Refining a minibinder against a GCN5-related N-acetyltransferase

The target is a GCN5-related N-acetyltransferase from Alphaproteobacteria.

Target sequence: MADLIRRGTPADVDAITDLTMLAYSKWLALIGYEPLPMLADYAVAIREHRFDLLEVDGQLAALIETELRDDDLLVVNVAVSPDAQKRGHGRRLMALAEQIATEAGRSTLRLYTNERFEENIRLYASLRYAHERLETRANGARVVHMVKRMGSSLTTSGPYDRSGDRDQS

Starting binder: MSEKARELLASFGEGGTARERLAALFSRMPDLPGNDDKAILRELRKSGVSKSAMIIVAAQAVKSAVFEKDEAQTEAMLKLLRYL

The two are predicted to dock like this:
Amino acid sequence: MADLIRRGTPADVDAITDLTMLAYSKWLALIGYEPLPMLADYAVAIREHRFDLLEVDGQLAALIETELRDDDLLVVNVAVSPDAQKRGHGRRLMALAEQIATEAGRSTLRLYTNERFEENIRLYASLRYAHERLETRANGARVVHMVKRMGSSLTTSGPYDRSGDRDQS
Amino acid sequence: MSEKARELLASFGEGGTARERLAALFSRMPDLPGNDDKAILRELRKSGVSKSAMIIVAAQAVKSAVFEKDEAQTEAMLKLLRYL
């Protein structure tokens, strides 16, 4: 099986939307309301954010959506197809986000996730993201904001320096 | 499976895309008695309907049902997602 990571384009909007719906459906079932990635308009998002798409044998298996900001890189969405989970794809894409941040001169990455998405929080903690703050949104959703500060370390870790097999989205 | 569920399943395949047909069928799920929803999902899988398509349609149906304040449909679709 051949793995490929490529940049997403407007032609990928339907595939991005489908993958996100699939990846977040277990969370929708858990909490009873739509996580924000399921509500997003990806025809708009593809023009405003960077998408990197992981394909396995020509099929979209995972994606990462990032926004480069003045002081950090925001990881907006990480989605891994249920059929492709537990194969390290999420870790691989998170490592790519660190590379993107480094190449853009940012030493800080940020993200946020629903506090009940425990598998995601464990993944981010294993990647050395730390809890920054808890936000309660108007609909009562409790969102954990997490941050990773890449120090002045010589480690320019690529996605593959971490050998974990686990992928949780 | 009840006669109502069999009639609903027999109507599957009429016009439109697979997702449109699933959406139409899923809109009738709250009308079904007992555990017929599980039985319908099993028959759809046996006939070649992908699990992914069912998940996508059910998730979209939750969004629509919440917007329309249709509590019965919302609960029915969340129940389907827990099975899938």

All structures and binding effects here are computed, not measured.

The first trial makes the binder edits V62A and R82I. V62 rests against target L28, and R82 hydrogen-bonds to the backbone of target A29. The variant's predicted grip loosens. A62 has no lasting contact, I82 only grazes A29, and binder K63 moves its hydrogen bond from target E34 to M38. Either edit could be responsible. The starting design remains the running best.

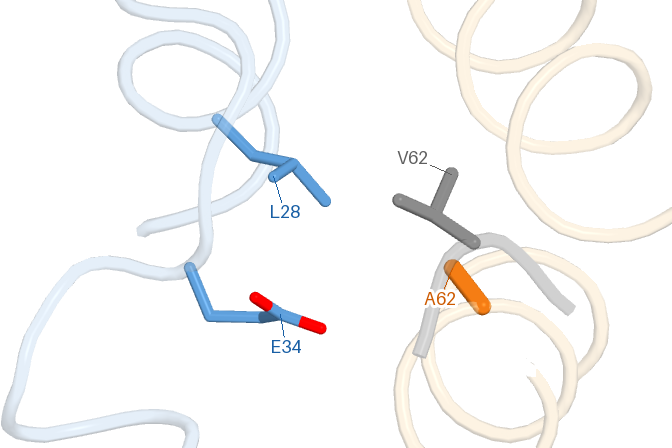
V62A beside target L28 and E34, with the old side chain gray, the new one orange and target residues blue. The close-ups each come from a single predicted structure, whose polar contacts are dashed; some don't hold up in repeat predictions, and the text doesn't count them.

The second trial pairs S52N with A72E. S52 lies against target L22, while A72 has no stable contact. Predicted affinity comes out ahead of the running best, and both edits are kept. N52 retains L22 and adds a hydrogen bond to target D83, a plausible but unisolated cause. E72 stays unengaged, and binder K63 again switches to target M38.

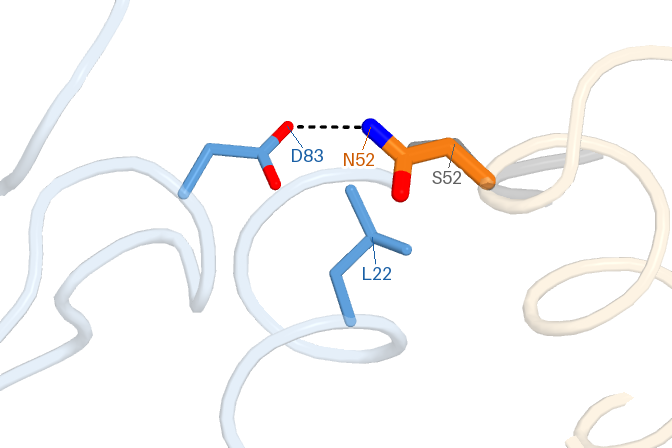
S52N with target L22 and D83.

Next come Q60M and E71P. Q60 brushes target M21, and E71 has no steady partner. The predicted effect on binding is an improvement, so both carry forward. M60 nestles against M21, binder R82 settles onto target A29, and binder K63 leaves target E34. Pairing two nonpolar methionines probably helps, although P71 could contribute without touching the target.

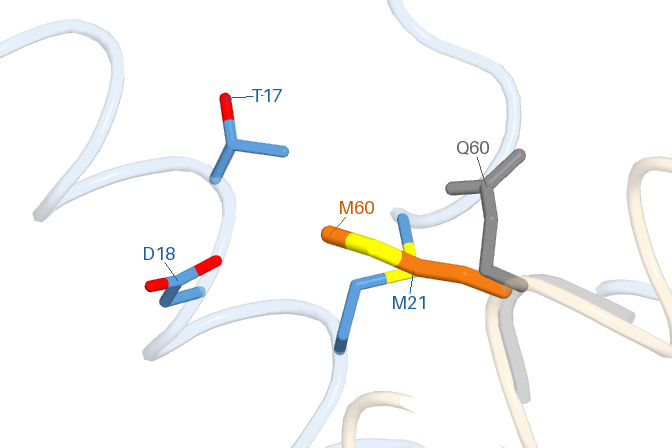
Q60M with target T17, D18 and M21.

The fourth trial combines N52S and L81E. N52 contacts target L22 and D83, while L81 sits against target S25, L28 and A29. The pair greatly weakens the predicted interaction and is dropped. The binder can no longer be placed reliably. Since the starting design tolerates serine at 52, the likelier cause is a charge facing a largely nonpolar patch.

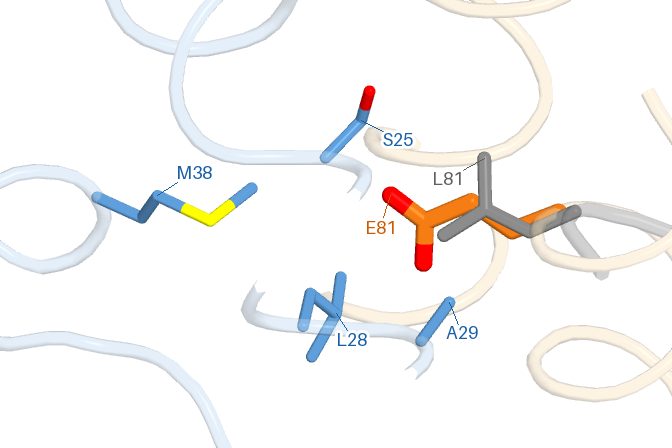
L81E laid onto the earlier pose, with target S25, L28, A29 and M38.

The fifth trial makes V62L and R82K, changing the residues on target L28 and A29 respectively. The modelled grip loosens sharply, and neither is kept. L62 still meets L28, but K82 loses A29 and binder L81 leaves target S25, despite gains at target M21, M38 and L39. Lysine may not reproduce arginine's hydrogen bonding, or the larger leucine may shift the fit.

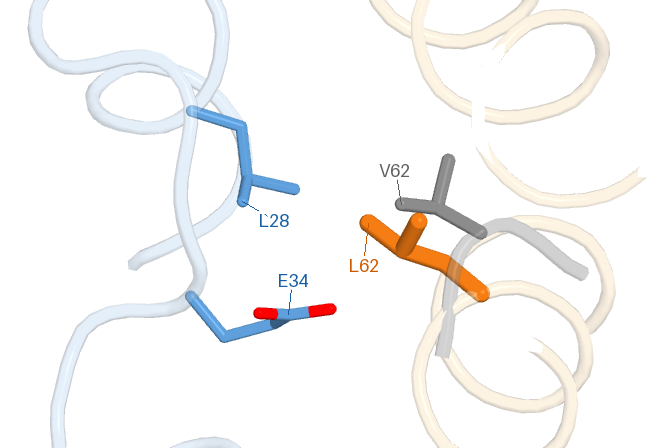
V62L with target L28 and E34.

The sixth trial, K63V, replaces a lysine that hydrogen-bonds to the backbone of target M38. Predicted affinity comes out far behind the running best, so lysine stays. No dependable bound arrangement emerges, probably because valine's short, nonpolar side chain cannot supply that bond.

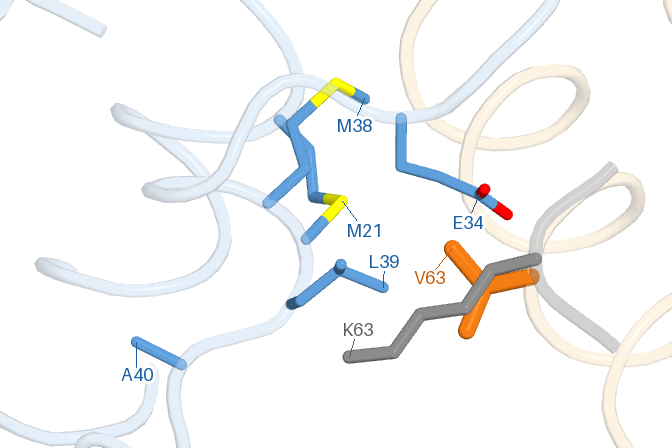
K63V laid onto the earlier pose, with target M21, E34, M38, L39 and A40.

The seventh trial makes R82I alone. R82 both leans on target A29 and bonds to its backbone. The computed effect on binding is a reduction, and the edit is discarded. I82 still touches A29, but the hydrogen bond disappears, as does binder L81's contact with A29. Nonpolar contact alone seems insufficient here.

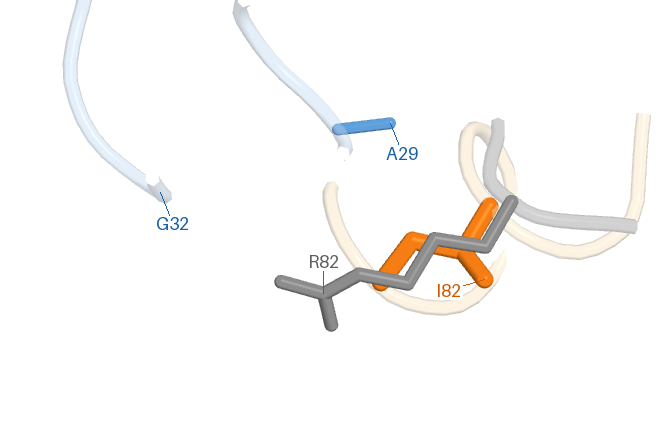
R82I with target A29 and G32.

The eighth trial, I56S, changes a residue lying across target D18 and L22. The thing to know about I56S is that it greatly weakens the predicted interaction, so isoleucine stays. The variant has no convincing placement, suggesting that small, polar serine cannot replace the hydrophobic bulk covering L22.

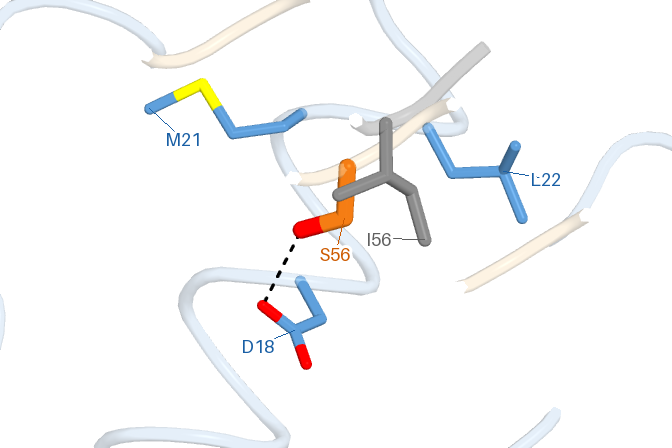
I56S with target D18, M21 and L22.

The ninth trial joins K63R and L78F. K63 bonds to the target's M38 backbone, and L78 touches target L28 and G32. The predicted grip loosens markedly, and both are dropped. Those contacts survive, and R63 adds target M21, but binder R82 loses its hold on target A29. Either larger side chain might push it out of position.

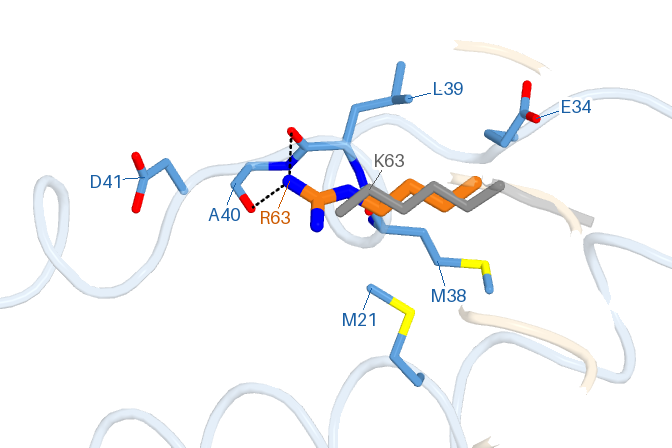
K63R with target M21, E34, M38, L39, A40 and D41.

The tenth trial is V66R, at a valine resting on target E34. Predicted affinity comes out ahead, making this the running best. R66 forms a salt bridge with E34, lies along target Y33 and E34, and hydrogen-bonds to the target's G32 backbone. Binder K63 also gains target L39. A long, positive side chain apparently suits this acidic loop position.

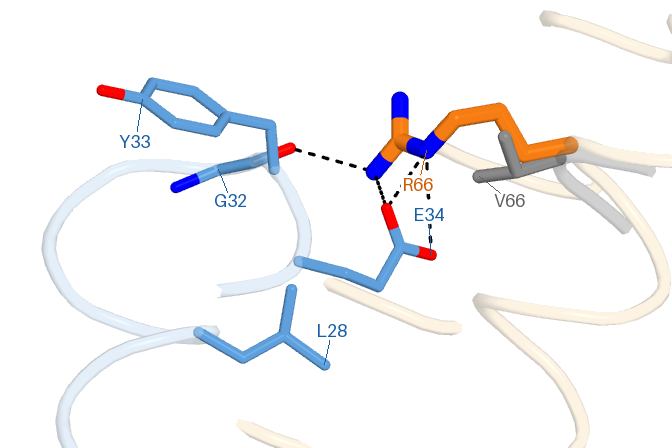
V66R with target L28, G32, Y33 and E34.

The eleventh trial makes M60E and V62M, whose old side chains touch target M21 and L28 respectively. The predicted effect on binding is a reduction, and neither carries forward. M62 keeps L28, while binder L78 slides from it to target A29. E60 gives up M21 and sits near target D18, so repulsion between negative charges may contribute.

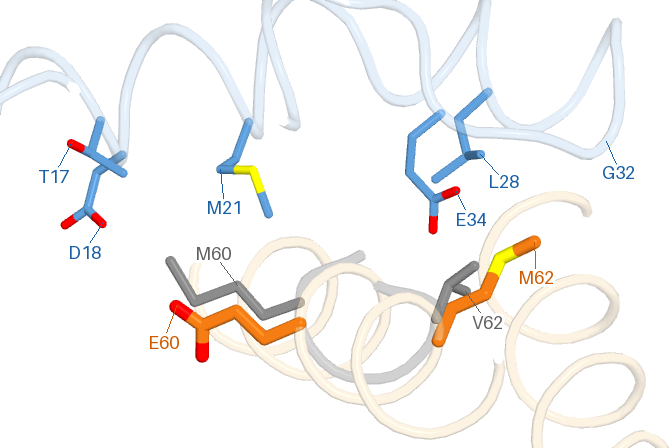
V62M and M60E with target T17, D18, M21, L28, G32 and E34.

The twelfth trial pairs K63R with L81K. K63 now engages target E34, M38 and L39, and L81 covers target S25, L28 and A29. Together they severely weaken the modelled interaction and are rejected. No trustworthy complex results. Both charged replacements of L81 coincide with this loss, hinting that it should stay nonpolar, though neither is tested alone.

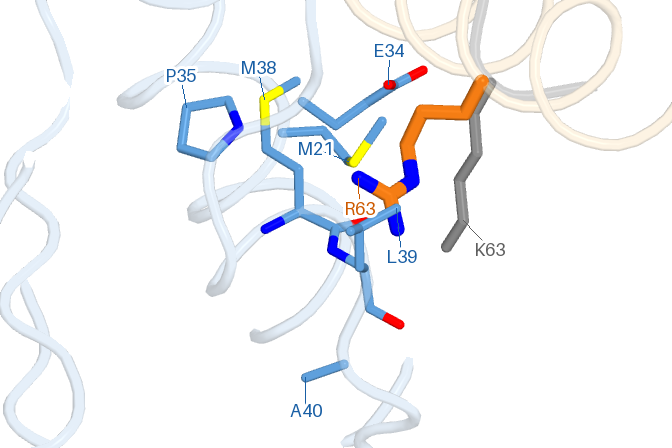
K63R laid onto the earlier pose, with target M21, E34, P35, M38, L39 and A40.

The thirteenth trial makes R66T and R82L. R66 holds target G32, Y33 and E34, and R82 holds target A29. The predicted grip loosens greatly, so both arginines stay. The binder's position becomes uncertain, plausibly because a salt bridge and two hydrogen bonds are removed at once.

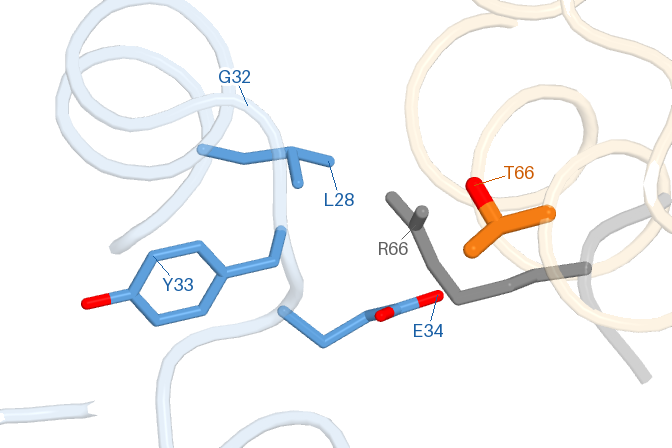
R66T with target L28, G32, Y33 and E34.

The fourteenth trial, A58L, alters a residue with no lasting target contact. Predicted affinity comes out about even with the running best, which is retained. L58 finds no partner either, which probably explains the indifference.

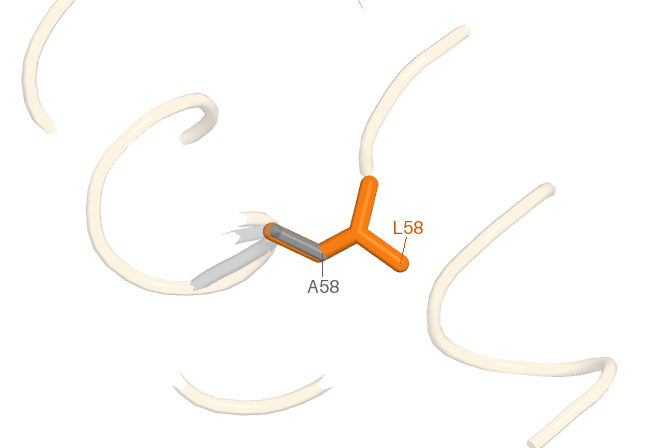
A58L, with no target residue near enough to draw.

The fifteenth trial combines A59W and M60L. A59 skims target M21, L28 and M38, and M60 rests on M21. The predicted effect on binding is a large reduction, and both are dropped. There is no reliable complex to inspect. Tryptophan may overcrowd alanine's small space, but M60L could share the blame.

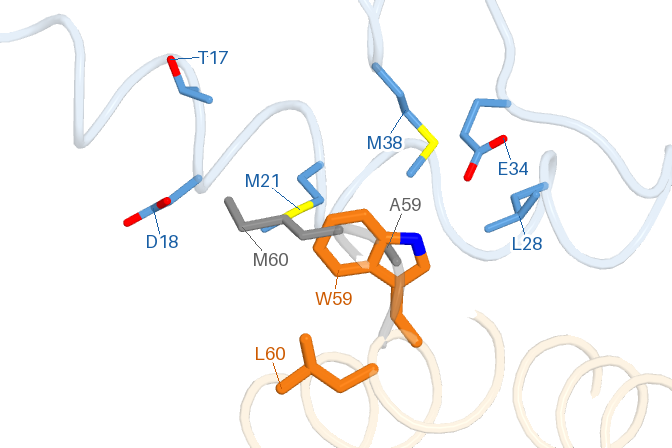
A59W and M60L with target T17, D18, M21, L28, E34 and M38.

The overall best design carries S52N, Q60M, V66R, E71P and A72E. It is predicted to bind far better than the start, through a confidently modelled interface.

Final binder: MSEKARELLASFGEGGTARERLAALFSRMPDLPGNDDKAILRELRKSGVSKNAMIIVAAMAVKSARFEKDPEQTEAMLKLLRYL

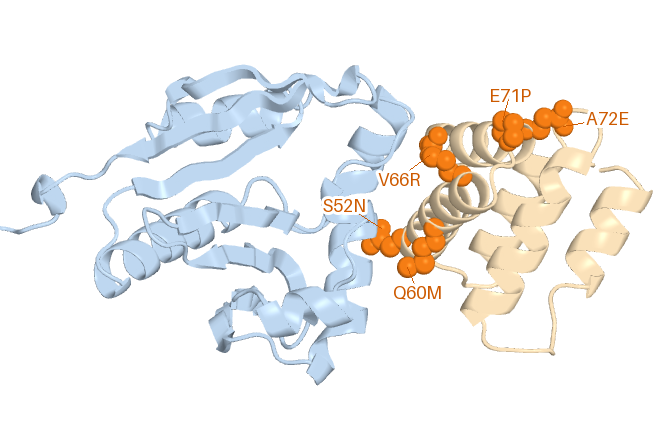
The final complex, with the target pale blue, the binder pale orange and side chains that differ from the start as orange spheres.

The predictions favor a nonpolar face on the binder's fourth and fifth helices: I55 and I56 over target L22, methionine at 60 against target M21, and V62, L78 and L81 around target L28.

Around that face, they favor polar side chains with specific partners. Binder R19 pairs with target D18, and N52 with target D83. The binder's long, positive K63, R66 and R82 reach the target backbone at M38, G32 and A29 respectively, with R66 also matching the charge of target E34.

Single edits argue against serine at binder position 56, valine at 63 and isoleucine at 82. Paired edits caution, less firmly, against charge at 81, an acid at 60, resizing 62, and extra bulk at 59, 63 or 78.